# Minibinder design against a Halorientalis regularis output domain

Target, from a halobacterial output domain-containing protein: MWYVTDFDPPVESASGQVVGVLATVSESGPTELPVLADTIDPDALDTLYTSARTTDHDLTVCFRYADHVVCPRSDGSIACRPAGGSDFE

Starting 70-residue minibinder: SILKEFKFIIEQIEEIYPNSDNKVDVSIDLDGKRFEIRVEGNDIRIRFNGDSGKASNFEEAYRLIRKALQ

Structure prediction before any mutation:
């Protein structure tokens, strides 16, 4: 089951929202979440997201973080679900 | 041009994937065309309009996309 929420991309970074969503859905404190930079480069993610929005491209990036598959989108939504055997299917 | 935009996007995907133990799936629409790029370690798979290709680095991935857009 996918949990879906929205964020404000002009004000909020994609990487920051990924961490925030995972803290919310896992009901975890900040010290219980893995460091995002150990999973994926947050600055590169933010740059790609900003570029997609600037050029008006519909972008979705999916990756595994904190035992979830998380998919931030350029439209300002984030979807995530618990990771399973088929993380990207 | 769409090809130059795609080249930049491919380069940024390479920047966001810092190690071989992660799996990253990127989906992007350019001019109404859907591209799907899956990265698993040194395995890069590209899907576009029912075609698929495999590359061992991001430069090869870009070349496959150029060919697919012909």
């Amino acid at each position: 089951m996918w949990y879906v929420t929205d964020f404000d991309p002009p004000v909020e970074s994609a990487s920051g929202q990924v961490v925030g969503v995972l803290a919310t859905v896992s009901e975890s404190g900040p010290t219980e979440l893995p460091v995002l930079a150990d999973t994926i480069d947050p600055d590169a993610l933010d740059t790609l997201y900003t570029s997609a929005r600037t050029t008006d491209h519909d972008l979705t990036v999916c990756f595994r973080y904190a035992d979830h598959v998380v998919c931030p989108r350029s439209d300002g939504s984030i979807a995530c679900r618990p990771a399973g055997g088929s993380d990207f299917e | 041009s769409i090809l130059k935009e795609f080249k930049f996007i491919i380069e940024q995907i390479e920047e966001i994937y810092p190690n071989s133990d992660n799996k990253v799936d990127v989906s992007i629409d350019l001019d109404g065309k859907r591209f799907e790029i899956r990265v698993e370690g040194n395995d890069i798979r590209i899907r576009f309009n029912g075609d698929s290709g495999k590359a061992s680095n991001f430069e090869e991935a870009y070349r496959l996309i150029r060919k697919a857009l012909q």

The binder's first strand pairs with the target strand spanning D58 to C62. Its first helix lies across target I40, A44, L45, L48 and S51, and the connecting loop approaches target T39 and F88. Below, residues belong to the binder unless marked as the target's. All structures and outcomes here are computed predictions, and real binding may differ.

## Round 1: E5L/I28K

Predicted affinity falls sharply with E5L/I28K. Originally, helix residue E5 hydrogen-bonds to target H57, and strand residue I28 rests against target H57 and L59. The variant cannot be placed reliably, so its contacts are unknown. A charge beside that leucine may be costly, as may losing the hydrogen bond.

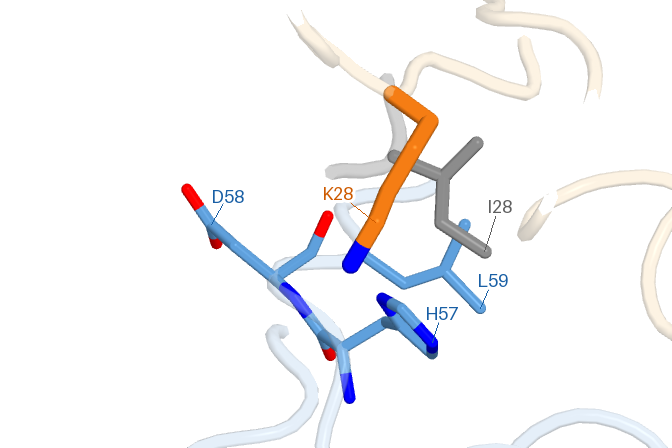
I28K beside target H57, D58 and L59, with the old side chain gray, the new one orange and target residues blue. Each close-up shows one of several predicted models, with close polar atoms joined by dashes; some don't hold up in repeat predictions, and the text doesn't count them.

## Round 2: E5Y/I9Q

The helix variant E5Y/I9Q is predicted to bind more weakly. Y5 lies against target S51, T55 and H57 but lacks glutamate's hydrogen bond. Q9 stays on target L48 and bonds to target S51. These gains apparently fail to offset the losses, which include I16's backbone bond to target D41.

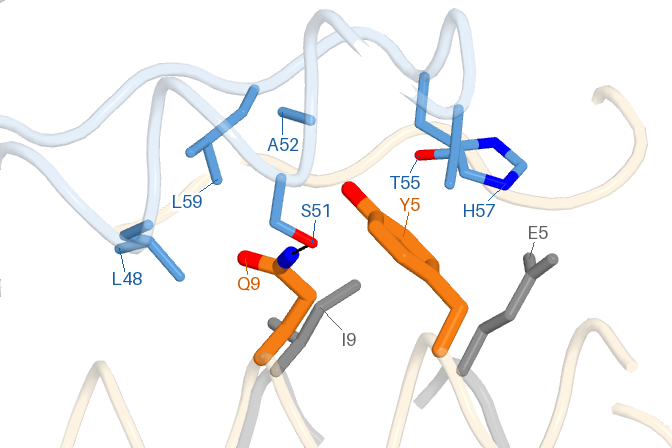
E5Y/I9Q near target L48, S51, T55 and H57.

## Round 3: I9V/D25Y/I28V/L30I

With I9V/D25Y/I28V/L30I, predicted affinity rises, and this becomes the parent sequence. On the strand, Y25 keeps the backbone bond to target C62 and now leans on that cysteine as well as target F88. V9, V28 and I30 still meet target L48, L59 and H57, respectively, while D29's unfavorable approach to target D58 disappears. An aromatic ring plausibly suits this nonpolar patch better than aspartate, though no swap is isolated.

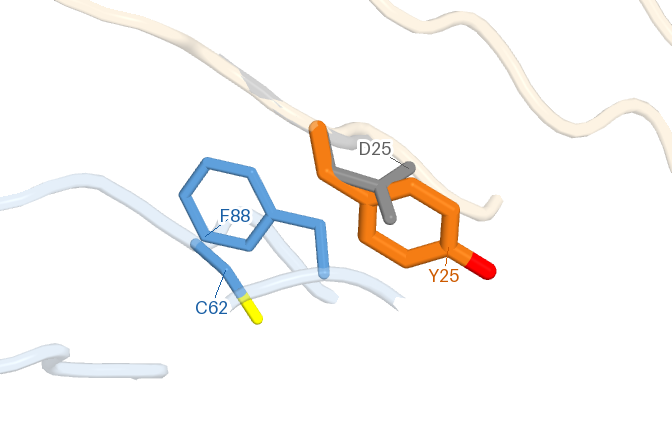
D25Y with target C62 and F88.

## Round 4: V9L/I16V/N22D/K23F

V9L/I16V/N22D/K23F lowers predicted affinity. The binder shifts, with L9 taking over the target I40, A44 and L45 patch from I16, and loop residue F23 reaching target F63 and V69. Hydrogen bonds from positions 5, 16 and 22 are lost, suggesting that the new hydrophobic contacts come at the expense of the original fit.

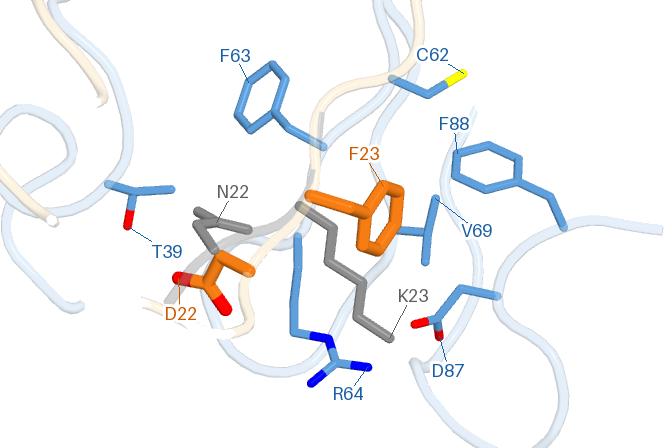
K23F and N22D near target F63, R64, V69 and F88.

## Round 5: K23L/R38K

Predicted affinity holds steady with K23L/R38K, and neither swap is kept. L23 preserves the contact with target F88 and removes a positive charge near target R64, with no evident net benefit. Position 38, on the second strand, only grazes the target with either side chain.

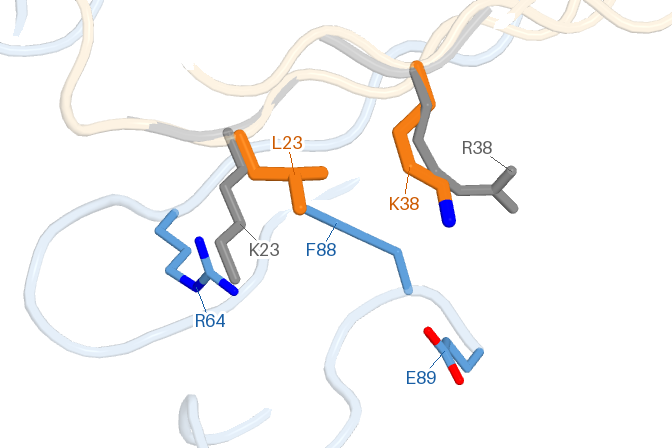
K23L/R38K beside target R64, F88 and E89.

## Round 6: N22M/D29R

N22M/D29R is predicted to bind about as tightly as the parent sequence, which stays. M22 exchanges a hydrogen bond to target R64's backbone for contact with target T39 and I40. R29 gains a salt bridge to target D58 but loses the backbone pairing there. The trades may simply cancel.

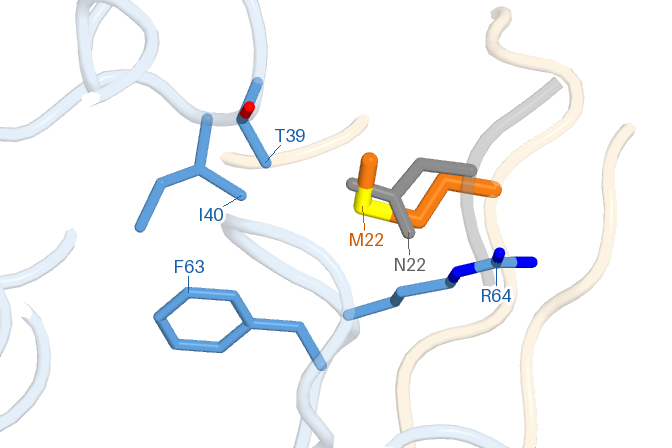
N22M among target T39, I40, F63 and R64.

## Round 7: E5Y/Q12L

Predicted affinity falls with E5Y/Q12L. Where Q12 touches target T47 and L48, L12 reaches into the hydrophobic patch around target I40, L45 and V61. The binder moves, and I16 loses target A44, L45 and its bond to target D41. Y5 again lacks the bond to target H57. L12 may be competing with I16 for the same surface.

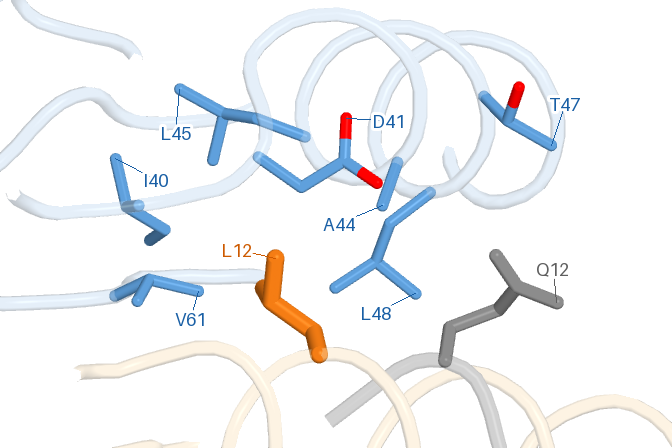
Q12L near target I40, A44, L45, L48 and V61.

## Round 8: F8L/V26F

F8L/V26F is predicted to bind far more weakly. On the helix, L8 gives up F8's contact with target S51. On the strand, F26 reaches beyond target V61 to F63, but the binder shifts and V28 and I30 separate from target L59 and H57. The ring may be too bulky here, although the smaller residue at 8 could also contribute.

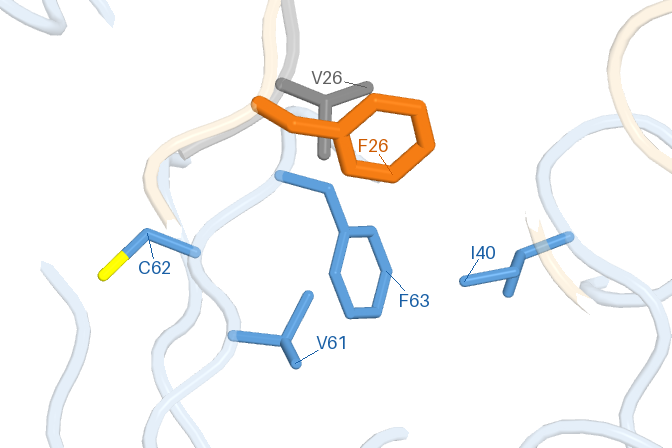
V26F near target V61 and F63, with the old binder laid onto the new pose.

## Round 9: Q12E/N22G/V24I/V26L

Under Q12E/N22G/V24I/V26L, predicted affinity falls. E12 and I24 keep their predecessors' neighbors, and L26 touches target L59 as well as V61. However, G22 loses the hydrogen bond to target R64, and I16 loses its bond to target D41. A looser loop or a charge beside target L48 might be responsible.

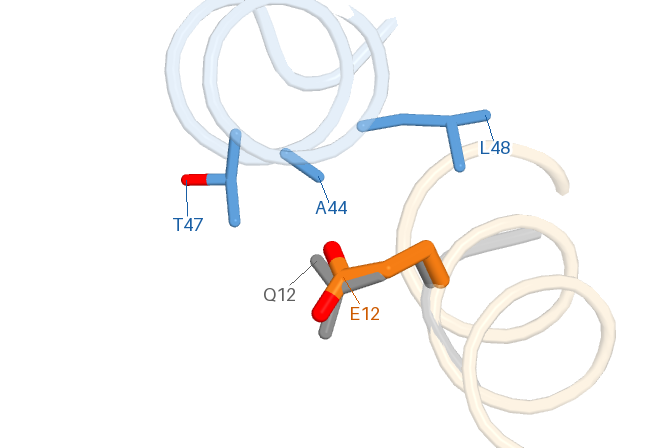
Q12E beside target A44, T47 and L48.

## Round 10: I16M/I30D

I16M/I30D brings a large fall in predicted affinity. M16 covers the same patch as isoleucine, plus target L48, but lacks the backbone bond to target D41. D30 adds a hydrogen bond to target H57, while nearby V28 loses target L59. Branched hydrophobic residues may seat these two ends better, though the contacts hardly explain so large a drop.

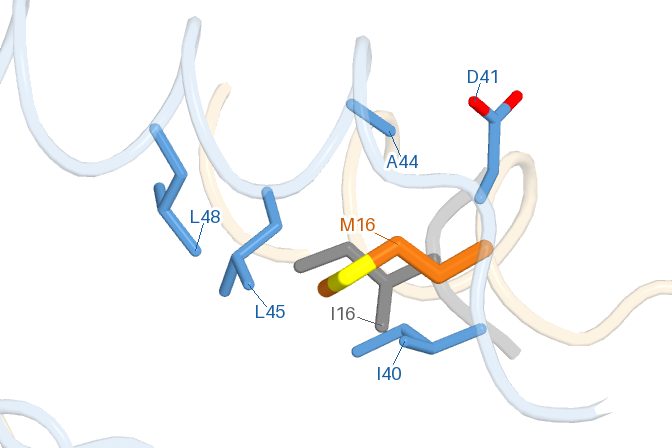
I16M among target I40, D41, A44, L45 and L48.

## Round 11: I13L/K23P

I13L/K23P is predicted to bind more tightly, and both swaps carry forward. P23 keeps the contact with target F88 and settles against target R64, where lysine placed a like charge. Since removing that charge gives no net gain in round 5, proline may help by stiffening the loop. Helix position 13 has no consistent target contact before or after, but could act through the binder's fold.

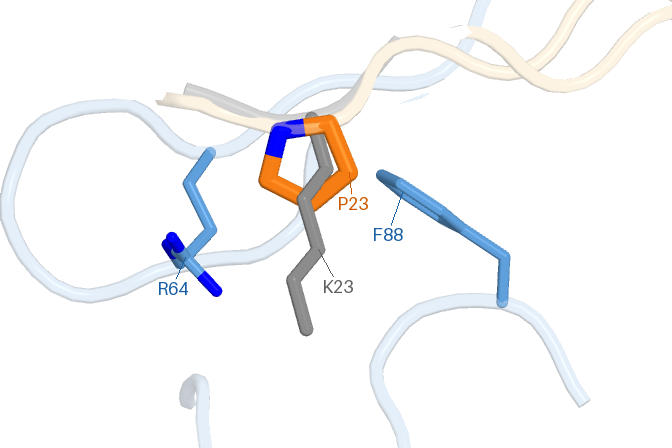
K23P with target R64 and F88.

## Round 12: V9L/I16N/N22W/P23F

Predicted affinity falls steeply with V9L/I16N/N22W/P23F. As in round 4, the binder shifts, L9 occupies I16's former patch, and F23 reaches target F63 and V69. Neither N16 nor W22 holds a contact, and F8 leaves target S51. Polar asparagine is probably a poor substitute for isoleucine on this hydrophobic surface.

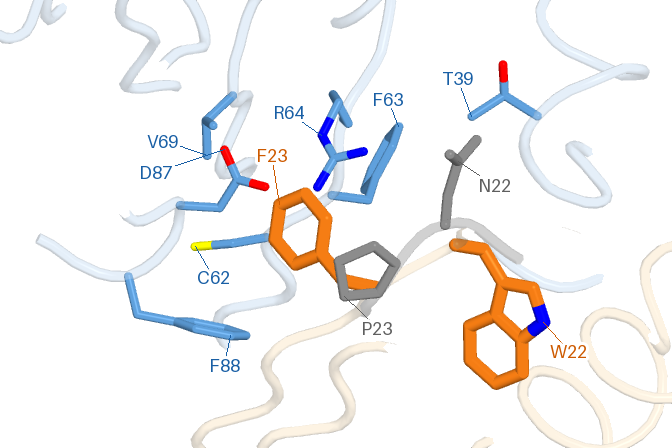
P23F and N22W near target F63, R64, V69 and D87.

## Round 13: P18K/V26L

P18K/V26L raises predicted affinity and becomes the parent sequence. At the helix's end, K18 forms a salt bridge with target D41, whereas the parent's P18 has no lasting contact. L26 extends from target V61 to L59 without the shift seen with F26. Both changes look useful, but V26L also appears in round 9, so it does not guarantee a gain.

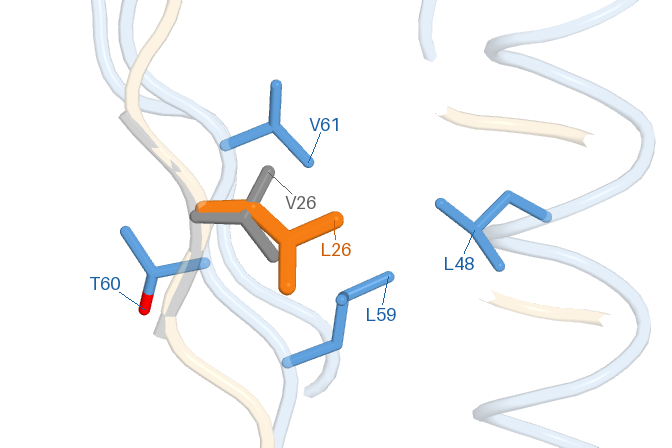
V26L among target L48, L59, T60 and V61.

## Round 14: F8W/Q12L

With F8W/Q12L, the design is predicted to bind more weakly. W8 touches target T47 instead of L48 and S51, while L12 keeps target L48 and adds T47. E5 and K18 fit less closely against target H57 and D41, suggesting that these mid-helix changes disturb both ends.

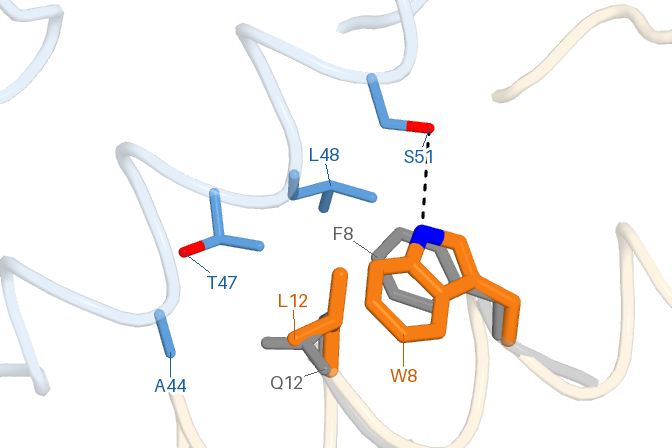
F8W/Q12L beside target A44, T47, L48 and S51.

## Round 15: E5Y/N19Y/S27Q/R34Y

Predicted affinity falls for E5Y/N19Y/S27Q/R34Y. Q27 keeps its backbone bond and adds contact with target T60, and loop position 19 stays peripheral. Y5 loses the hydrogen bond to target H57, Y34 loses the second strand's salt bridge to target D58, and K18's bridge also breaks. These polar losses probably outweigh the added contact.

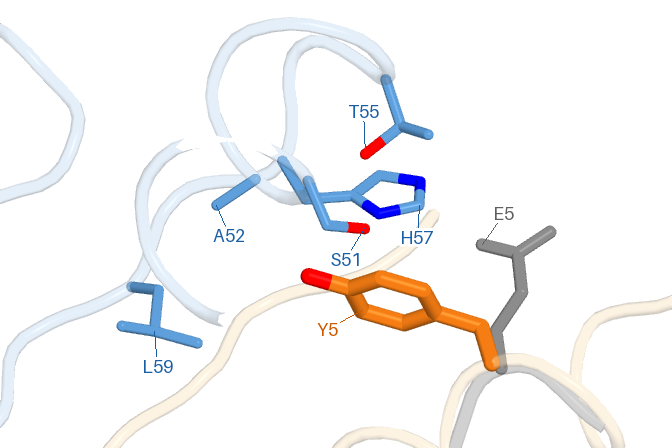
E5Y near target S51, T55 and H57.

## Round 16: N19S/S20D/N22Q/V24N

N19S/S20D/N22Q/V24N is predicted to bind much more weakly. The binder docks differently, with D20 forming a salt bridge and N24 a hydrogen bond to target R64, while S19 and Q22 disengage. V24 only brushes the target's hydrophobic surface, but a nonpolar residue here may help position the start of the strand.

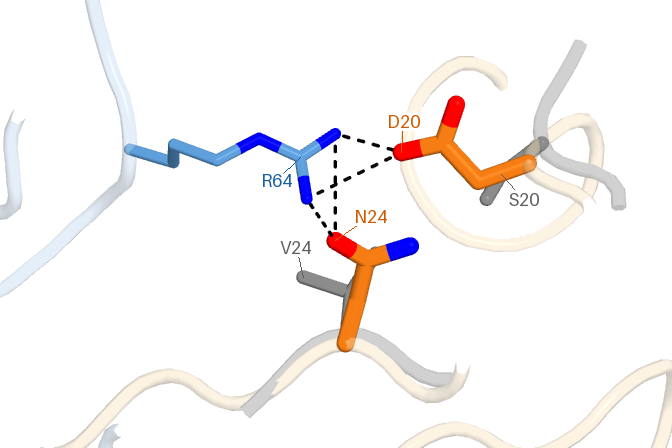
V24N and S20D with target R64, the old binder laid onto the new pose.

## Round 17: E5Y/Q12F/I16W/V28Y

E5Y/Q12F/I16W/V28Y sends predicted affinity far down. F12 spreads onto target I40 and A44, and W16 leaves target A44, L45 and D41 for F63. Y5 bonds to target L48's backbone instead of H57, which now bonds to binder Y28. F8 and K18 both lose contacts, so the added rings may crowd the helix out of place.

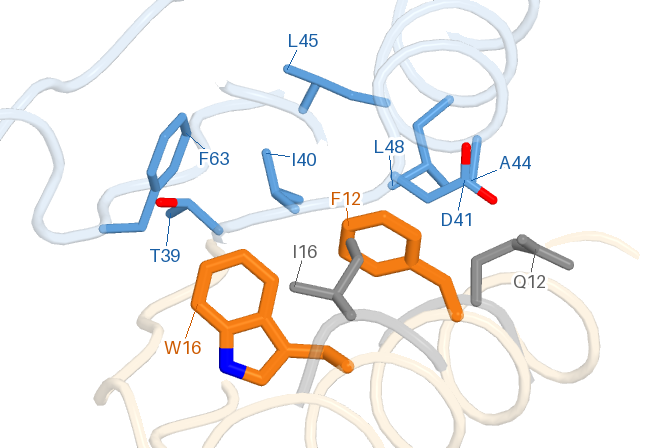
I16W and Q12F near target I40, A44, L48 and F63, with the old binder laid onto the new pose.

## Round 18: V24I/S56T

V24I/S56T leaves predicted affinity essentially unchanged and is not adopted. I24 makes firmer contact with target F63 than valine does, while loop position 56 stays off the interface. The extra carbon at 24 appears to be tolerated without adding much.

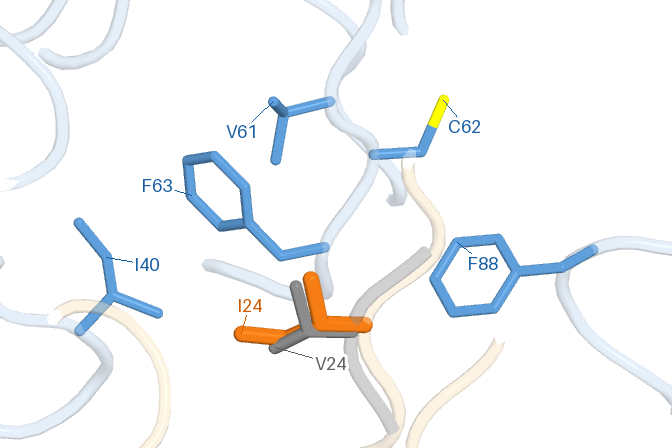
V24I among target I40, V61, F63 and F88.

## Final design: I9V/I13L/P18K/K23P/D25Y/V26L/I28V/L30I

The best design combines rounds 3, 11 and 13. It is predicted to bind far more tightly than the start, through a confidently modelled interface.

Final sequence: SILKEFKFVIEQLEEIYKNSDNPVYLSVDIDGKRFEIRVEGNDIRIRFNGDSGKASNFEEAYRLIRKALQ

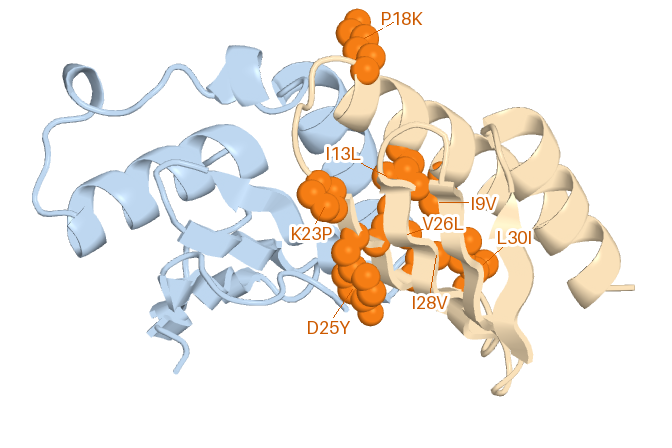
The final complex, with the target pale blue, the binder pale orange and side chains that differ from the start as orange spheres.

## What the predictions favor

The predictions favor a binder strand whose backbone at 25, 27 and 29 pairs with target C62, T60 and D58. It carries an aromatic residue at 25 against target F88 and moderate aliphatic side chains at 24, 26, 28 and 30, with proline just before it at 23.

On the helix, they favor isoleucine at 16 against target I40, A44 and L45, with F8, a small V9 and a neutral Q12 around target L48. Polar partners flank this core: E5 for target H57, K18 for target D41 and R34 for target D58.

Because the swaps come in groups, individual preferences are inferences. The predictions disfavor variants that put tyrosine at 5, replace F8 or I16, add hydrophobic bulk at 12, place phenylalanine at 23 or 26, or make 24, 28 or 30 polar. Extra contact tends not to pay when it displaces the helix or the paired strand.